Reading the side chains of a nanobody designed against FliS

The target was FliS, a flagellar export chaperone from Rickettsiales. The site was almost entirely helical, running from a polar patch of serine, glutamine and threonine across hydrophobic side chains to a glutamate. All structures and binding effects described here are model predictions, not experimental findings.

The target sequence was: MNPLEKYKSTTAYTSSTQNQLIFIFDEILKLLYSAKKAMNEKNQESKFRILSRIIEVLYTLKMGVNQDFNQSSNQTIDIFYGATIYKLENINIKGEDPEELKPIIDAISEIRQALIKEVA

The starting nanobody, numbered sequentially like the target, was: QVQLVESGGGLVQPGRSLRLSCAASGYTISDYSNAWYRQAPGKQRELVASIFSGGLIIYADSVKGRFTISRDNGKNTVYLQMNSLKPEDTAVYYCNVGFDTYWGQGTQVTVSS

Backbone model:
């Protein structure tokens, strides 16, 4: 079972859920770097496939955001997920500049780092 | 010791502008996310705007196009420029750093004719 399917099957907020979320953020980062590489190489097929996968994962995370974060943080993260999905959809349709992904990469890294500090 | 001090609130008429400031000490604002939240009487605290350490900015739908979050790293200060204020913007506005880690004491904004 891949990490996203394990995340979907979790019914309660736990420390195990937070570790699954950290792992999913790692996978999103790997995909974002791969998408950046595909865009640098002008490989449109790979770009579409990779960005579409990231968008799917972000939609799934957005559905669970209230279970994943405290009340104040979940509002910020929920809006972040929606804004990021919108930006990635636009990049997927007409984006040519791989540097458009850098602000997203940086923000995902910052959220991941905050999750790690909370668990530790 | 981290301290966040909000200022710039007040009573204003609808359609006017205010600029809120959050002066930070004890940490470097560019190293962390910074956010403005607000809480009206009898309501839950809600996000207004956030700026991530890398510069990504997000806004609540209710304030898009009217409010602007910014930061001045030289002054270690985060700002919220609030234009076209409406009575619905009446709330205590709070500065936050590090995804709910530290909070200021809040500044009251009242929009009333």
């Amino acid at each position: 079972m891949n990490p996203l399917e394990k995340y979907k099957s979790t019914t309660a907020y736990t420390s195990s859920t937070q570790n699954q979320l950290i792992f999913i953020f790692d996978e999103i980062l790997k995909l974002l770097y791969s998408a950046k590489k595909a865009m640098n190489e002008k490989n449109q097929e790979s770009k579409f496939r990779i960005l579409s996968r990231i968008i799917e994962v972000l939609y799934t995370l957005k559905m669970g955001v209230n279970q994943d974060f405290n009340q104040s943080s979940n509002q910020t993260i929920d809006i972040f997920y929606g804004a990021t999905i919108y930006k990635l959809e636009n990049i997927n349709i007409k984006g040519e500049d791989p540097e458009e992904l850098k602000p997203i990469i940086d923000a995902i890294s910052e959220i991941r780092q905050a999750l790690i500090k909370e668990v530790a | 010791q981290v301290q966040l001090v909000e200022s710039g609130g007040g009573l204003v008429q609808p359609g006017r502008s205010l600029r809120l400031s959050c002066a930070a000490s004890g940490y470097t604002i560019s190293d962390y996310s910074n956010a403005w939240y607000r809480q009206a009487p009898g309501k839950q605290r809600e996000l207004v705007a956030s700026i991530f350490s890398g510069g990504l900015i997000i806004y609540a739908d209710s304030v898009k196009g009217r409010f602007t979050i910014s930061r001045d790293n030289g002054k270690n200060t985060v700002y919220l420029q609030m234009n076209s204020l409406k009575p619905e913007d009446t709330a205590v506005y709070y500065c936050n750093v590090g995804f709910d880690t530290y909070w200021g004491q809040g500044t009251q904004v009242t929009v009333s004719s």

Its framework residues Tyr37, Gln44, Arg45 and Leu47 hydrogen-bonded to the polar patch. CDR2 covered target Phe80, CDR3 reached target Ile111 and Ala114, and binder Ser33 and Ser53 hydrogen-bonded to target Glu110. This design was the first running best.

The first round swapped binder Tyr59 to Gln, and the variant's predicted interaction kept about the strength of the running best. Both side chains only grazed target Ile79 from CDR2, so the ring probably had little to contribute. Tyr59 was retained.

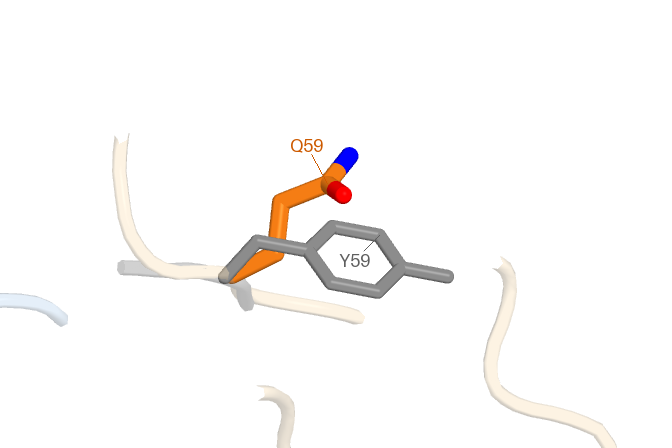
Tyr59 to Gln, with the old side chain gray and the new one orange; target residues, blue in these close-ups, are too distant to appear here. In every panel, a dashed line is a polar contact in that particular model; only those that persist from model to model count as bonds in the text.

Swapping Ile58 to Tyr, next door, was predicted to leave the nanobody a much weaker binder. Isoleucine had rested against target Thr76, Ile79 and Phe80, whereas the variant could not be placed reliably on the target. A long, rigid ring may not fit where a compact branched side chain did. The swap was dropped.

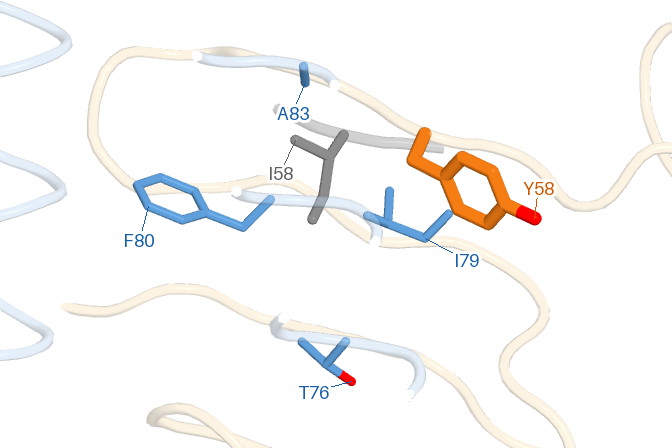
Ile58 to Tyr beside target Thr76, Ile79, Phe80 and Ala83.

In CDR3, Asp100 to Met lowered the computed affinity. Aspartate had hydrogen-bonded to target Asn70 and touched Ser72, but methionine made no lasting contact. Binder Arg45 and Phe99 also lost their backbone bonds to target Gln75 and Ser73, although some contacts formed elsewhere. This polar edge seemed to suit a short hydrogen-bonding side chain, and Asp100 stayed.

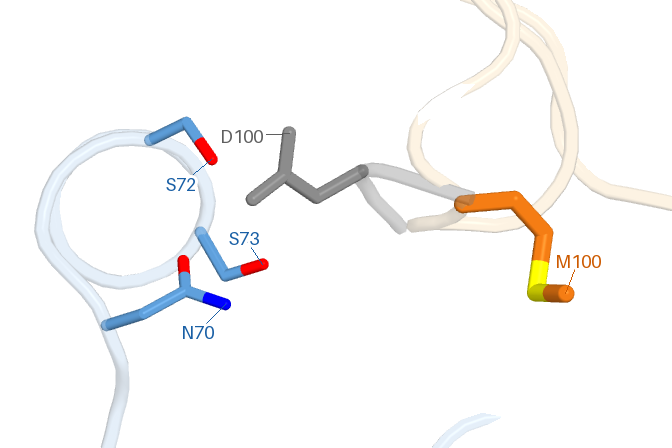
Asp100 to Met near target Asn70, Ser72 and Ser73.

The variant combining Ser53 to Asn with Phe99 to Met lost predicted strength against the running best. Ser53 had bonded to target Glu110 through both backbone and side chain, and asparagine kept only the backbone bond. Phe99 had packed against target Ile77, Glu110, Ile111 and Ala114; methionine reached only Ile111 and lost the backbone bond to Ser73. Either swap could have been responsible, and neither was kept.

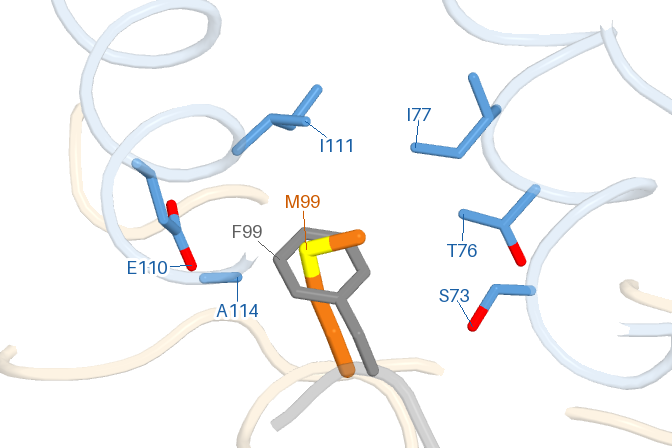
Phe99 to Met among target Ser73, Ile77, Glu110, Ile111 and Ala114.

Swapping Gly54 to Ile and Leu56 to Phe, both in CDR2, made for a far weaker binder in the model. Glycine had skirted target Asp106 and Glu110, and leucine had lain against Phe80. The variant had no dependable binding arrangement. Replacing glycine can crowd or strain a loop, but the two effects could not be separated, and both swaps were discarded.

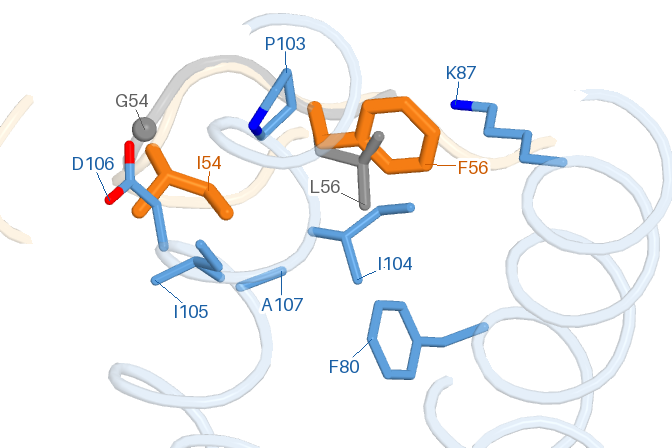
Gly54 to Ile and Leu56 to Phe, overlaid on the earlier design's pose near target Phe80, Pro103, Asp106 and Ala107.

On its own, Ser53 to Asp sharply reduced the predicted affinity. Serine's two hydrogen bonds to target Glu110 gave way to a complex that could not be modelled with confidence. A hydroxyl can donate a hydrogen bond to glutamate, while a charged aspartate cannot and would probably repel it. Ser53 remained.

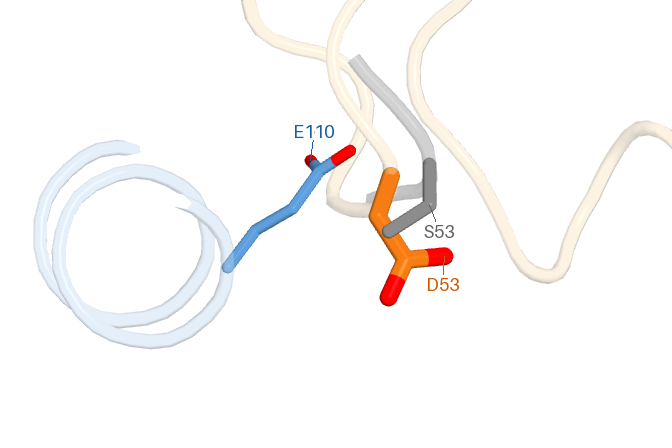
Ser53 to Asp next to target Glu110.

With Ile58 to Leu and Asp100 to Asn together, the modelled interaction lost strength. Leucine still met target Ile79 and Phe80 but no longer Thr76. Asparagine still touched target Ser72, and bonded to its backbone instead of to Asn70. Even these conservative swaps rearranged contacts, though which one carried the cost was unclear. Neither went forward.

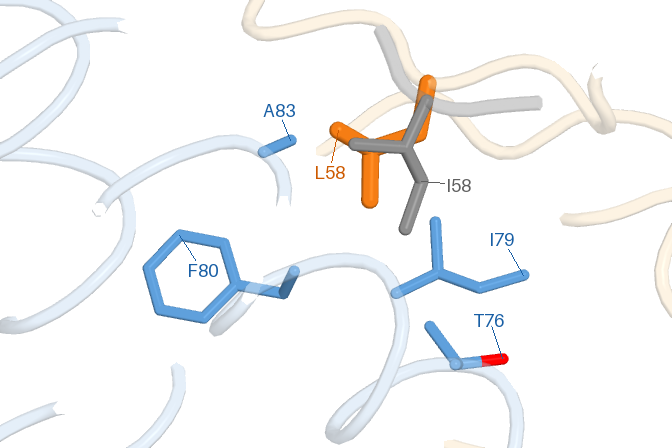
Ile58 to Leu beside target Thr76, Ile79 and Phe80.

Swapping Ser50 to Arg in CDR2 was expected to leave about as good a binder as before. Serine had only brushed target Thr76, and the longer arginine packed against it. A few contacts appeared elsewhere, but binder Tyr37 and Arg45 each lost a hydrogen bond and Ile58 slipped off target Thr76. Gains and losses apparently cancelled, and Ser50 stayed.

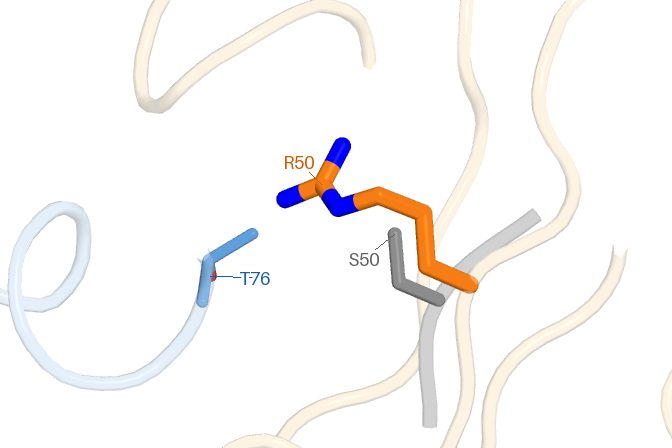
Ser50 to Arg beside target Thr76.

Leu56 to Tyr raised the predicted affinity. Leucine had packed only against target Phe80. Tyrosine kept that contact, extended over Pro103, Ile104 and Ala107, and hydrogen-bonded to Thr84, although binder Phe99 lost touch with target Ile77. A broad ring tipped with a hydroxyl seemed well matched to a hydrophobic surface with a polar rim. This variant became the running best.

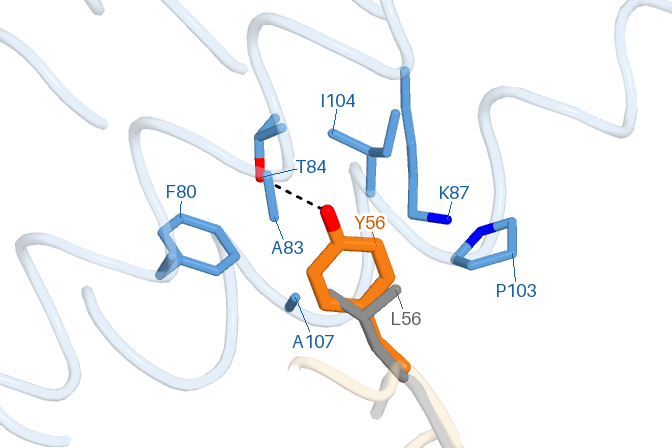
Leu56 to Tyr among target Phe80, Thr84, Pro103, Ile104 and Ala107.

Pairing Ser53 to Asn with Ile58 to Lys cost the interaction a great deal of its predicted strength. Ser53 had held target Glu110 and Ile58 had covered Ile79 and Phe80, but the variant found no convincing position. Lysine brought a charge to a greasy patch and asparagine removed serine's hydroxyl, so both may have contributed. Both were set aside.

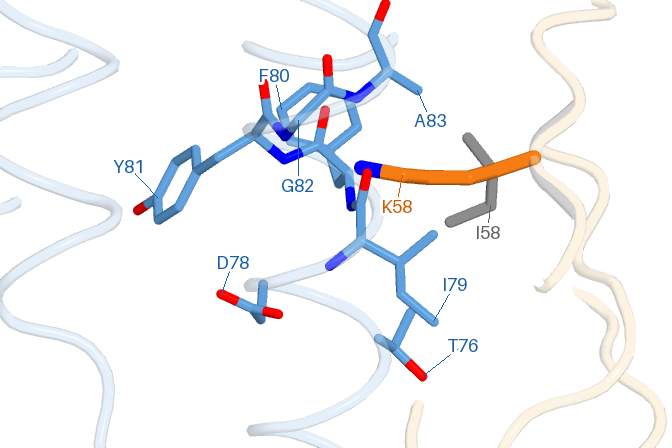
Ile58 to Lys, overlaid on the earlier design's pose near target Thr76, Ile79 and Phe80.

Swapping Asp31 to Lys and Ser33 to Arg in CDR1 was predicted to give a stronger binder. Asp31 had made no stable contact, and lysine just reached target Glu110. Arg33 preserved serine's backbone bond to that glutamate, while binder Ile58 gained target Ala83. These small changes explained little. More positive charge near the glutamate may have helped, but neither swap could be credited alone. Both entered the running best.

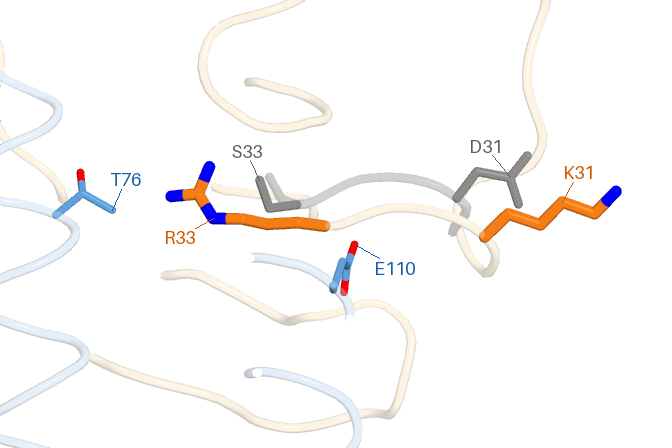
Asp31 to Lys and Ser33 to Arg near target Thr76 and Glu110.

Tyr56 to Gln greatly lowered the computed affinity. Tyrosine had lain across target Phe80, Pro103, Ile104 and Ala107 while bonding to the side chain and backbone of Thr84. With glutamine, the placement became uncertain. Glutamine can also form hydrogen bonds, which suggested that the ring's reach and hydrophobic face mattered. Tyr56 was kept.

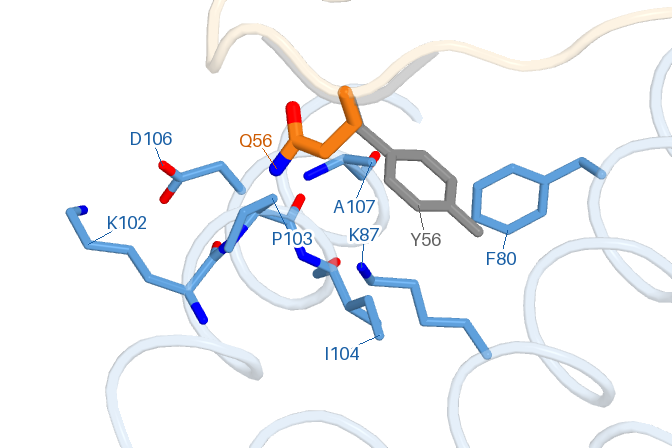
Tyr56 to Gln, overlaid on the earlier design's pose near target Phe80, Pro103, Ile104 and Ala107.

The Phe52 to Gly variant fell far below the running best in predicted strength. From CDR2, the ring had packed against target Phe80, Ala107, Glu110 and Ile111, and without it no trustworthy complex emerged. Glycine presumably left a hole in the middle of the interface and may have loosened the loop. Phe52 stayed.

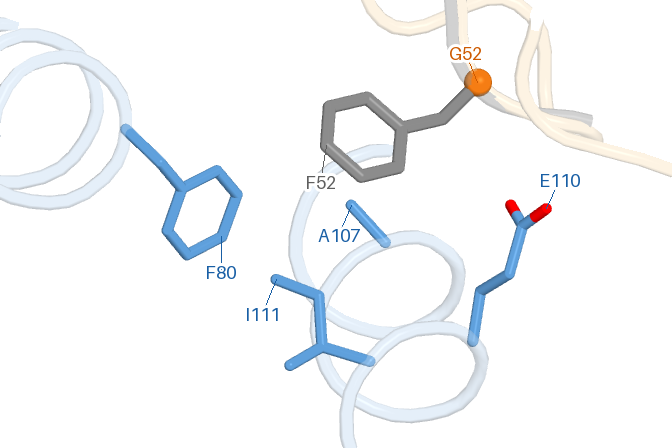
Phe52 to Gly, overlaid on the earlier design's pose near target Phe80, Ala107, Glu110 and Ile111.

Swapping Gly54 to Arg was expected to leave a much weaker binder. Glycine had only grazed target Asp106, and despite the opposite charge on offer there, the arginine variant had no reliable placement. Together with the earlier isoleucine variant, this suggested that the loop needed glycine's small size or backbone freedom. The swap was dropped.

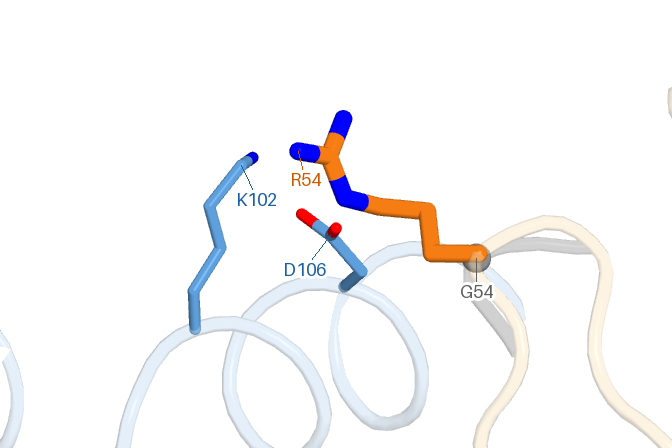
Gly54 to Arg, overlaid on the earlier design's pose near target Lys102 and Asp106.

Together, Phe52 to Tyr and Ser53 to His caused a steep fall in predicted affinity. These neighbors had supplied the packing around target Phe80 and Ile111 and two bonds to Glu110, and the variant could not be positioned with any certainty. A buried hydroxyl at 52 or a bulky ring at 53 could each account for that. Neither was adopted.

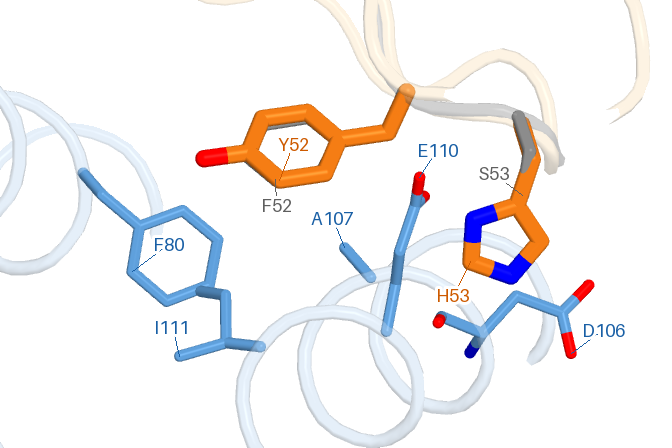
Phe52 to Tyr and Ser53 to His, overlaid on the earlier design's pose near target Phe80, Ala107, Glu110 and Ile111.

With Tyr32 to His in CDR1, the modelled interaction gained strength over the running best. Both rings made only glancing contact with target Glu110, and the one new contact lay elsewhere, between binder Tyr56 and target Lys87. The contacts did not really explain the gain, which may have been indirect. His32 joined the running best.

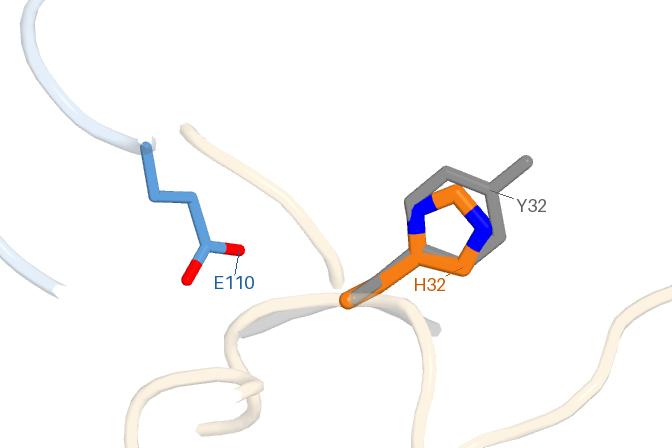
Tyr32 to His near target Glu110.

Swapping Tyr59 to Val and Phe99 to Tyr was predicted to leave a far weaker binder. Valine grazed target Ile79 just as tyrosine had. Phe99 had packed against target Glu110, Ile111 and Ala114, but Tyr99 kept only Ala114, although binder Phe52 gained contact with Glu110. Since position 59 had tolerated glutamine, the added hydroxyl at 99 was the likelier cause, but it was never tested alone. Both swaps were discarded.

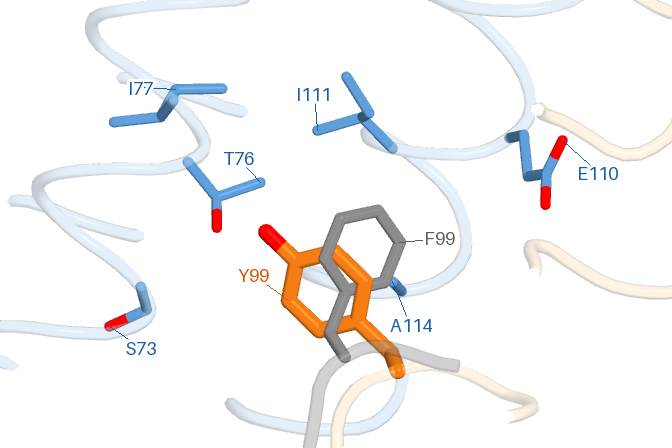
Phe99 to Tyr among target Ile77, Glu110, Ile111 and Ala114.

The best design overall carried Lys31, His32, Arg33 and Tyr56, and was predicted to bind far more strongly than the starting nanobody. In its confidently modelled interface, Arg33 also packed against and hydrogen-bonded to target Thr76.

Its sequence was: QVQLVESGGGLVQPGRSLRLSCAASGYTISKHRNAWYRQAPGKQRELVASIFSGGYIIYADSVKGRFTISRDNGKNTVYLQMNSLKPEDTAVYYCNVGFDTYWGQGTQVTVSS

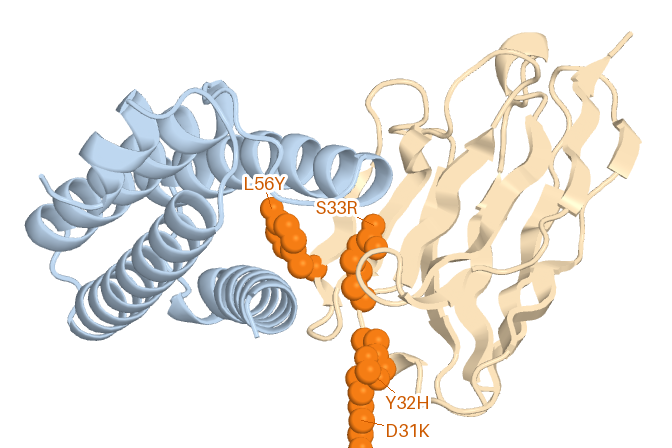
The final complex, with the target pale blue, the binder pale orange and the side chains that differ from the start as orange spheres.

The predictions favored a hydrophobic center on the binder: Phe52 against target Phe80, Ala107 and Ile111, a compact Ile58 against Ile79 and Phe80, and Phe99 against Ile111 and Ala114. At position 56 they favored tyrosine, which could both cover the surface around target Pro103 and bond to Thr84. Around target Glu110 they favored the small hydroxyl of Ser53 and a CDR1 carrying Lys31, His32 and Arg33. The target's polar patch was held by binder Tyr37, Arg45, Leu47 and Asp100, while positions 50 and 59 showed some tolerance. The predictions argued against negative charge at 53, bulk at 54, a large ring at 58, methionine at 100, and giving up the rings at 52 or 56.